This site posed a mixed chemical problem: a binder had to cover aromatic and aliphatic side chains, satisfy the exposed backbone of glycine-rich loops, and accommodate both basic and acidic patches. The target was an oxidoreductase of the short chain dehydrogenase/reductase family.

Target sequence: MKAYFDLTDRVAVVTGASTGLGVQMAKALASQGAKIVPMARRQALIDEVAEEIHDAYGVETLAVRCDITDTAMVGEAVRTILDRFGRIDILVNNAGTGGVAPAEDITDEQFKNELDIDLFGTFKMAREVAKKAMLPQGYGRVINIASVYGMAGNKIAPASPYHAAKGGVVNLTRALASEWGRRGITVNTIAPGYFITPLTKETLETDFFQDYAQTSIPLERYGREGELDTAVIFLASEASSYVNGVVLPVDGGYTAM

Starting minibinder, 87 residues: GWSRKQRAMAIAIVLLMLLAELDDLLVDEDDVETDDDKLALEINRLIDELDKVVKELDKDPGDNEDKIEEAEDLVKEITNKWYELKK

In silico complex, binder last:
Amino acid sequence: MKAYFDLTDRVAVVTGASTGLGVQMAKALASQGAKIVPMARRQALIDEVAEEIHDAYGVETLAVRCDITDTAMVGEAVRTILDRFGRIDILVNNAGTGGVAPAEDITDEQFKNELDIDLFGTFKMAREVAKKAMLPQGYGRVINIASVYGMAGNKIAPASPYHAAKGGVVNLTRALASEWGRRGITVNTIAPGYFITPLTKETLETDFFQDYAQTSIPLERYGREGELDTAVIFLASEASSYVNGVVLPVDGGYTAM
Amino acid sequence: GWSRKQRAMAIAIVLLMLLAELDDLLVDEDDVETDDDKLALEINRLIDELDKVVKELDKDPGDNEDKIEEAEDLVKEITNKWYELKK
Repeated sequence: MKAYFDLTDRVAVVTGASTGLGVQMAKALASQGAKIVPMARRQALIDEVAEEIHDAYGVETLAVRCDITDTAMVGEAVRTILDRFGRIDILVNNAGTGGVAPAEDITDEQFKNELDIDLFGTFKMAREVAKKAMLPQGYGRVINIASVYGMAGNKIAPASPYHAAKGGVVNLTRALASEWGRRGITVNTIAPGYFITPLTKETLETDFFQDYAQTSIPLERYGREGELDTAVIFLASEASSYVNGVVLPVDGGYTAM
Repeated sequence: GWSRKQRAMAIAIVLLMLLAELDDLLVDEDDVETDDDKLALEINRLIDELDKVVKELDKDPGDNEDKIEEAEDLVKEITNKWYELKK
């Protein structure tokens, strides 16, 4: 029986992996045999994540502290990973932030900060990992985490810098896929909708959000724990070698309407 | 402008967006060491406060102008502190 999704011996870096969807995606990749580098700003949190993954799946792990907006830290983080594992096969760019305010009230600094974290940080990680690992290797899987709001506007919650940054990630994916495809690297985007996590669970159970799901999501519910796993495994797989430059919504149909 | 119902829904969606994006900001009170840790903890407390107001609006969505204004003020405060933390 062919093992399409076997990631044994692959090295996967997951940014924004201290809690939430980043941890879930890191576990999903580990469940298929990948060695995991959880990356975030808070060393103590990612140390716990690395230990948990090692204990649960038996894969090697290495927690690396990094602020993806800091070019020097990104360089040092990649060097540390290569010193330990000698390669990086999979990069999941999940670190990000959000904010809301009416567009007329957004300061230049707030707008620049959103772009710096969600968009420029994504590019900095992809650039360094490609330059130092994936391009010399002739192999790579870059998976950028955008949002349904990188694909569509929002009538209710004003978050124009977030939309701009995540829309930028969507098209940056296409640009890098075009540049690096002939060099053995695929670059794709996952665009999540709203998922149940420990942070969101109680909020999503309110009448407001139950009504919102019924009116705004064709599946009439939010994503459950584990329902992002198959998308990240699929895009990380060697077998997905012809999937390049796509935006994959995992959103219950939110962006289909 | 927006109706009171539209403002209440926007506030609830903001809360959901903030909660989905807080992964890097979780701080245990016992682990507070830096000015950034203190700011993150304050943001977390403000988000808890916003969550309570949203749940009150959910239970009584009618004439809740004072609660809607309270929630809007919390969103502004959270957004400003989040910007400061992410500098």

Every structure and effect described here came from computational prediction of the interface, not from measurement. Each design was made from the best one so far, called the parent sequence.

## Design 1: L57W and T79V

Relative to the parent sequence, L57W and T79V made a roughly equivalent predicted binder. Position 57 lost its packing on target F208, and valine, lacking threonine's hydroxyl, gave up a hydrogen bond to the target's V100 backbone. The binder shifted and its D24 gained a salt bridge with target R41, perhaps compensating. Neither edit was kept.

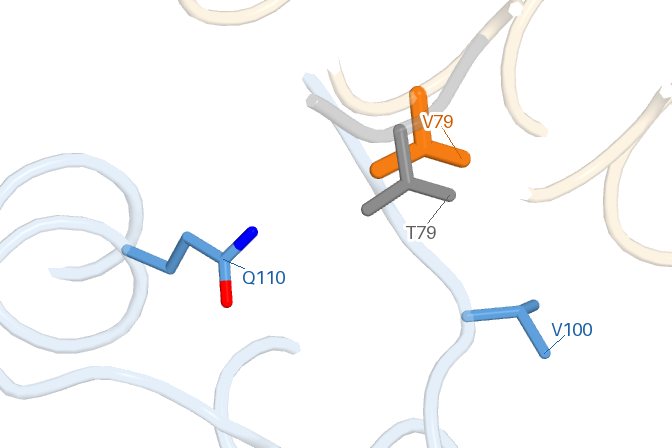
T79V near target V100 and Q110, with the old side chain gray, the new one orange and target residues blue. Here and below, any dashes link polar atoms that lie close in one sampled model; the text counts only contacts that most of the models share.

## Design 2: V14E and D51I

With V14E and D51I in place, predicted binding rose. In helix 1, glutamate retained valine's contact with target V100 and also reached A157. In helix 2, isoleucine gave up a hydrogen bond to target T203 but removed a negative charge beside target E202. Either added packing or reduced repulsion could have contributed. Both edits were carried forward.

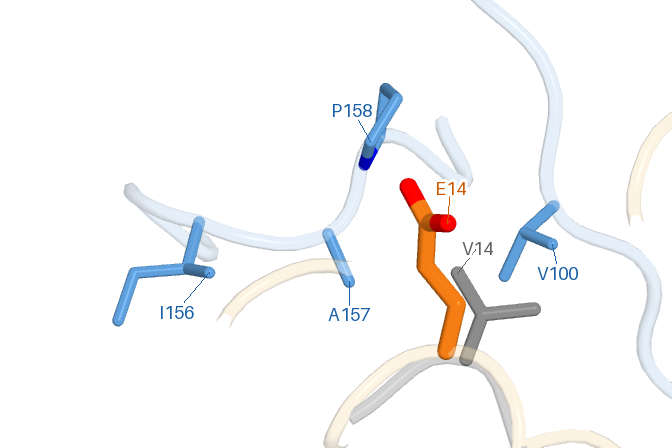
V14E beside target V100, I156, A157 and P158.

## Design 3: L22D and Y83M

The L22D and Y83M variant was predicted to bind far more tightly than the parent sequence. In the loop after helix 1, leucine had only grazed target T19 and L199, whereas aspartate hydrogen-bonded to target T97. In helix 3, methionine lay against target Q110, as tyrosine had. The binder also shifted, so its W2 and Q6 met target F208 in place of its A8 and A12. The gain could not be assigned to either edit, and both were kept.

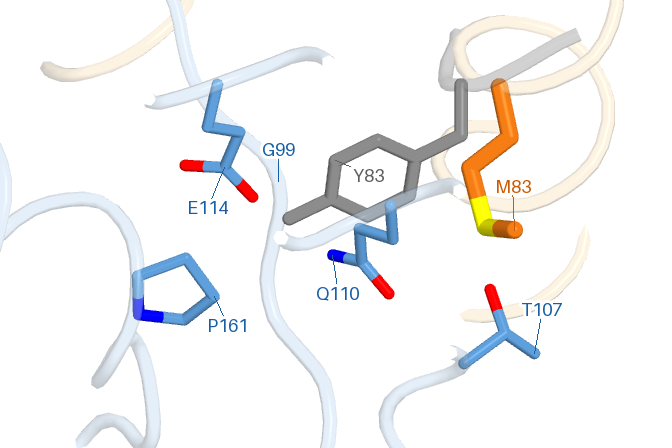
Y83M among target G99, T107, Q110, E114 and P161.

## Design 4: I11W and K86Y

For I11W with K86Y, the computed verdict was inconsequential. Tryptophan kept target A157 and exchanged I156 for V100, P102 and P158. Tyrosine removed a positive charge near target R41 and added a backbone hydrogen bond with N113. Hydrogen bonds lost elsewhere may have offset these gains, and the parent sequence stood.

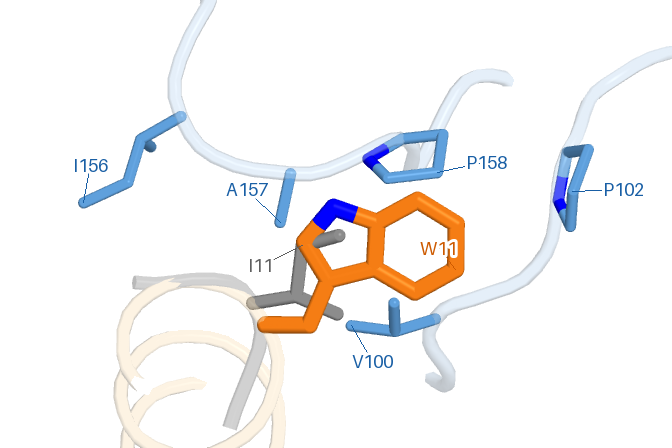
I11W with target V100, P102, I156, A157 and P158.

## Design 5: E14M and T79M

E14M and T79M made a binder modelled as comparable to the parent sequence. In the shifted pose, binder E14 hydrogen-bonded to target Y149 and Y194, while methionine offered only packing, against target V100, Y149 and A157. Binder M79 likewise replaced a hydrogen bond to target V100 with packing. Nonpolar contact may have balanced the polar losses. Neither edit was retained.

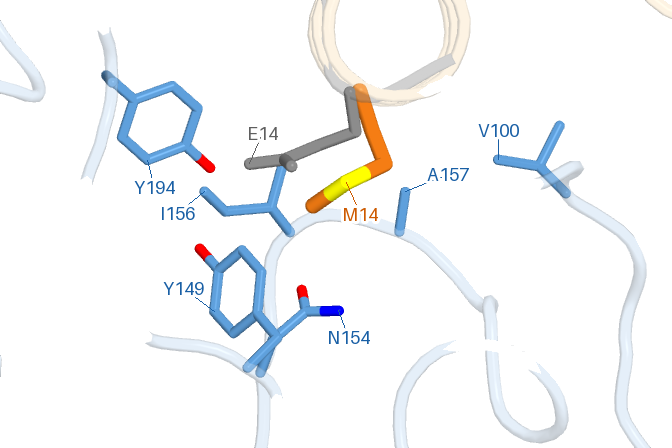
E14M among target V100, Y149, N154, I156, A157 and Y194.

## Design 6: A20S and D31E

With A20S and D31E, expected binding stayed level, and both were dropped. Serine rested on target L199 just as alanine had, its hydroxyl finding no target partner. Neither acid at loop position 31 made lasting contact with the target.

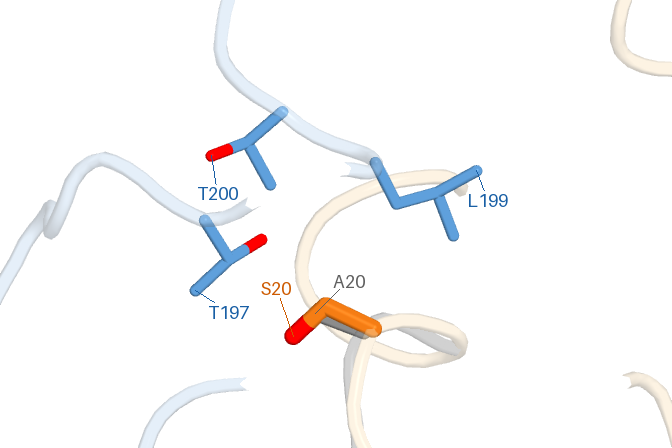
A20S near target T197, L199 and T200.

## Design 7: E21G and L26I

The E21G and L26I variant was predicted to bind about as tightly as the parent sequence. Glycine surrendered glutamate's hydrogen bonds to target N94 and the backbone of target L21 and G22. Isoleucine preserved most of leucine's contacts, losing target S18. Glutamate's bonds may have only just repaid the cost of stripping water from its charge. The pair was not adopted.

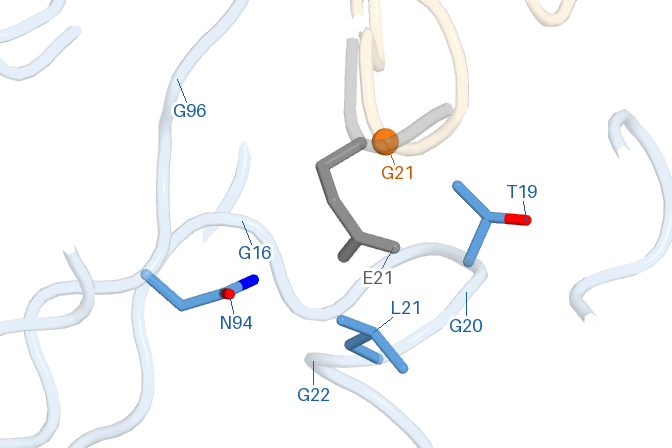
E21G near target G16, T19, G20, L21, G22, N94 and G96.

## Design 8: A10F and E21G

Pairing A10F with E21G was computed to be beneficial. In helix 1, alanine had touched only target F208, while phenylalanine also reached I156, A157 and Y212, plausibly burying more hydrophobic surface. Glycine again shed glutamate's hydrogen bonds, and binder E14 gained one to target N154. Comparison with design 7 hinted that the ring mattered, but neither edit was tested alone. Both entered the parent sequence.

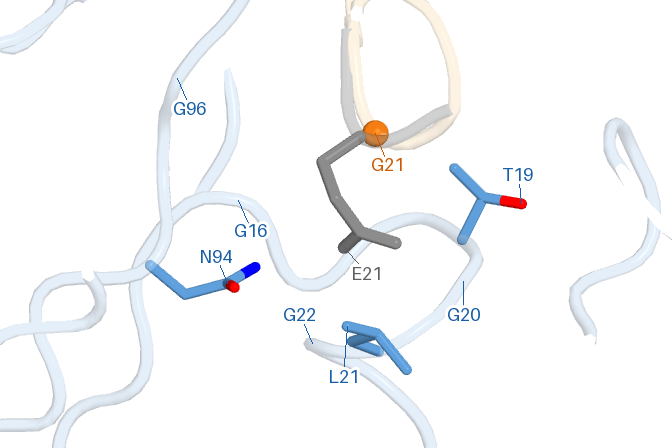
E21G with target G16, T19, G20, L21, G22, N94 and G96.

## Design 9: I13W and L18M

Relative to the parent sequence, I13W and L18M made a poorer predicted binder. Tryptophan left target F208, kept F209 and reached Y194, L204, Y212 and Y222, while methionine added target A159. However, binder F10, E14 and L16 each lost some packing, suggesting that the extra bulk unsettled helix 1. The edits were discarded.

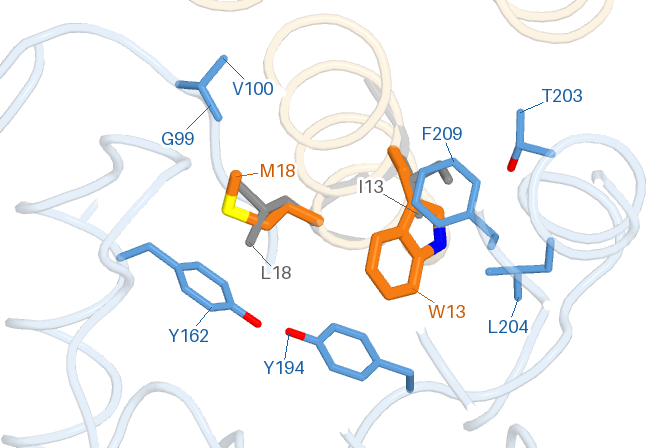
L18M and I13W with target G99, V100, Y162, Y194, T203, L204 and F209.

## Design 10: F10Y and K55R

With F10Y and K55R in place, modelled binding held steady. Tyrosine preserved the ring's packing and hydrogen-bonded to target Y149, N154, Y194 and Y212, while binder E14 lost its bond to N154. Competition for partners and the cost of burying a hydroxyl may have cancelled any benefit. Arginine maintained lysine's salt bridge with target E202. Neither edit was kept.

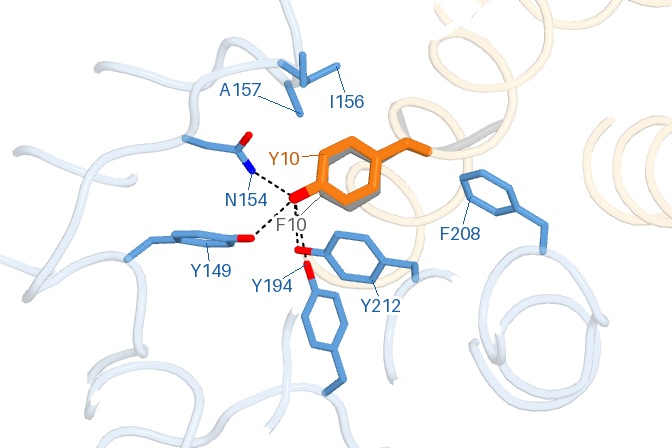
F10Y among target Y149, N154, I156, A157, Y194, F208 and Y212.

## Design 11: L16Y and L26F

The L16Y and L26F variant was expected to bind less tightly than the parent sequence and was set aside. Tyrosine kept target T203 and added L199. Binder L26 had nestled against target S18, T19 and L45, with a backbone hydrogen bond to R42. Phenylalanine lost all of these and met only target L199. Its ring may have fitted poorly, though L16Y could have shared the blame.

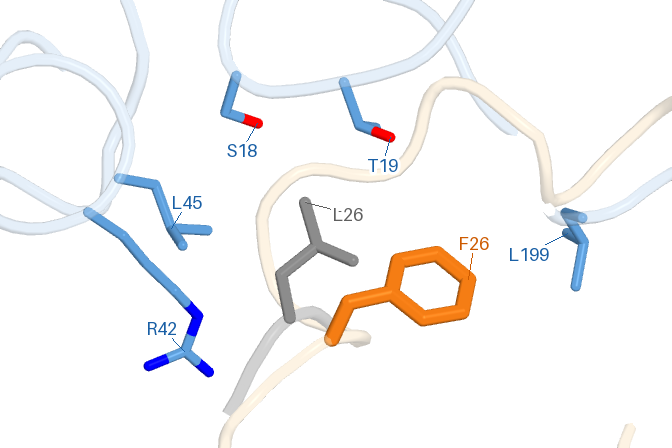
L26F near target S18, T19, R42, L45 and L199.

## Design 12: D22N and M83K

For D22N with M83K, the predicted verdict was detrimental. Asparagine kept the hydrogen bond to target T97 but lost the packing, and lysine still touched target Q110. Both edits made the binder less negative, which might have suited the target's R41 and R42 less well, but the contacts gave no clear explanation. The parent sequence remained.

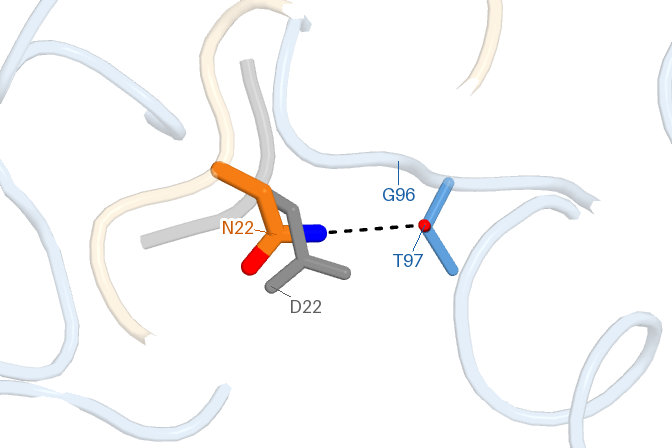
D22N beside target G96 and T97.

## Design 13: R7I and G21S

R7I and G21S produced a predicted binder on a par with the parent sequence. Isoleucine leaned on target I156 as arginine had, suggesting that this contact needed no charge. Serine merely brushed target T19, L21, N94 and G96. Neither edit went forward.

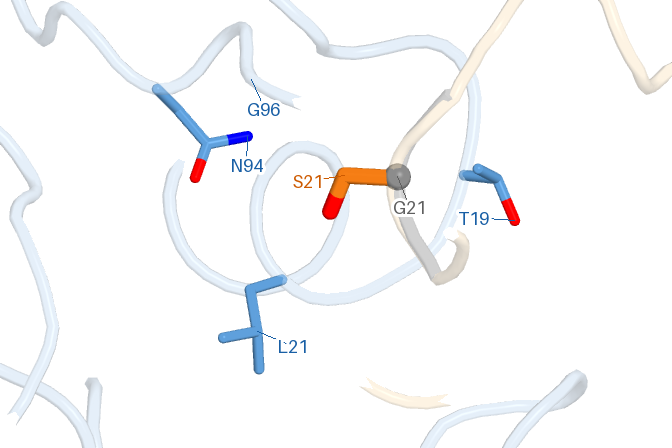
G21S near target T19, L21, N94 and G96.

## Design 14: A20Y and D58Y

With A20Y and D58Y, computed binding fell. Position 20 moved from target L199 to G20, T197 and P198. Binder D58 had hydrogen-bonded to the backbone of target D207 and F208, at the start of a helix, where aspartate is often favorable. Tyrosine removed the like-charge pairing with D207 but lost the F208 bond. Binder F10, I13 and E14 also lost contacts, so either ring may have disturbed the fit. Both edits were rejected.

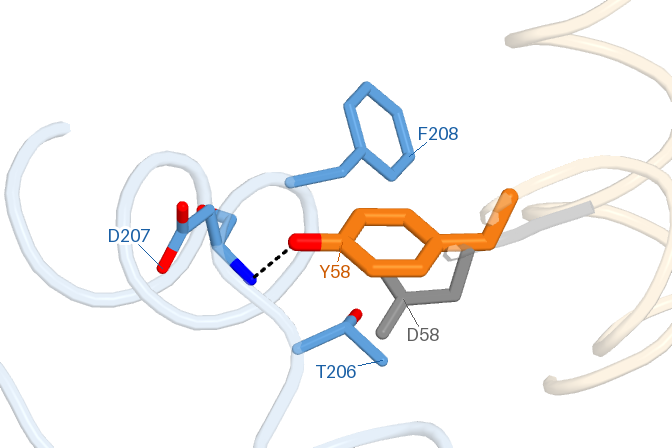
D58Y beside target T206, D207 and F208.

## Design 15: E14Q and L26P

The E14Q and L26P variant was modelled to bind about as tightly as the parent sequence. Glutamine kept hydrogen bonds to target N154 and Y194 but not Y149, suggesting that the charge was dispensable. Proline retained packing against target T19 and L45 and the backbone bond to R42. Neither edit was adopted.

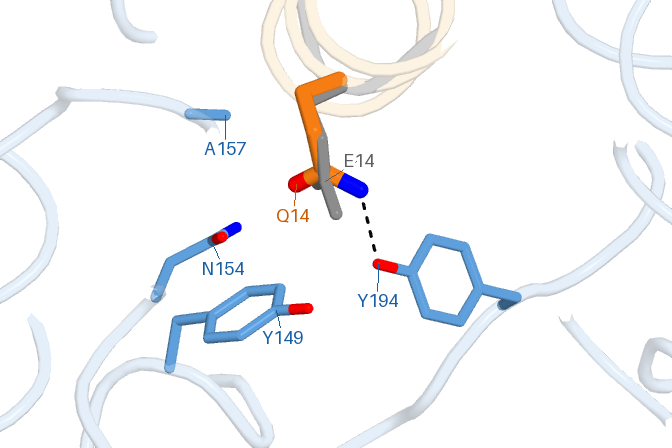
E14Q among target Y149, N154, A157 and Y194.

## What the predictions favored

Design 8 was the best overall, carrying A10F, V14E, E21G, L22D, D51I and Y83M. Its predicted binding was far better than the start's, and its interface was modelled with confidence.

Final sequence: GWSRKQRAMFIAIELLMLLAGDDDLLVDEDDVETDDDKLALEINRLIDELIKVVKELDKDPGDNEDKIEEAEDLVKEITNKWMELKK

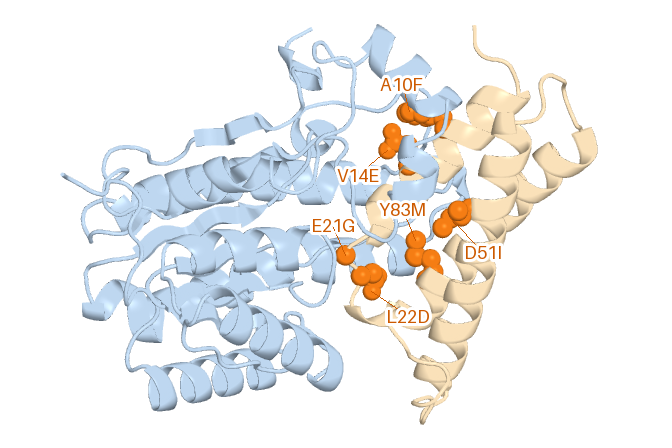
The final complex, with the target pale blue, the binder pale orange and side chains that differ from the start as orange spheres.

The predictions favored a largely hydrophobic face on binder helix 1: an aromatic ring at position 10 against target I156, A157, F208 and Y212, with aliphatic side chains at 13, 16 and 18. Position 14 accepted glutamate, glutamine or methionine near target Y149 and Y194.

In the binder's loop, the favored arrangement had aspartates at 22 to 24, facing target T97, S18, R41 and R42, and a compact nonpolar residue at 26. Position 21 needed no side chain. Along the remaining helices, it had an uncharged residue at 51 and a positive one at 55 beside target E202, aspartate at 58 against the target backbone, and methionine at 83 on target Q110.

The combinations to avoid were I13W with L18M, L16Y with L26F, A20Y with D58Y, and D22N with M83K. Most introduced large rings at the expense of existing contacts, although paired edits left individual responsibility unresolved.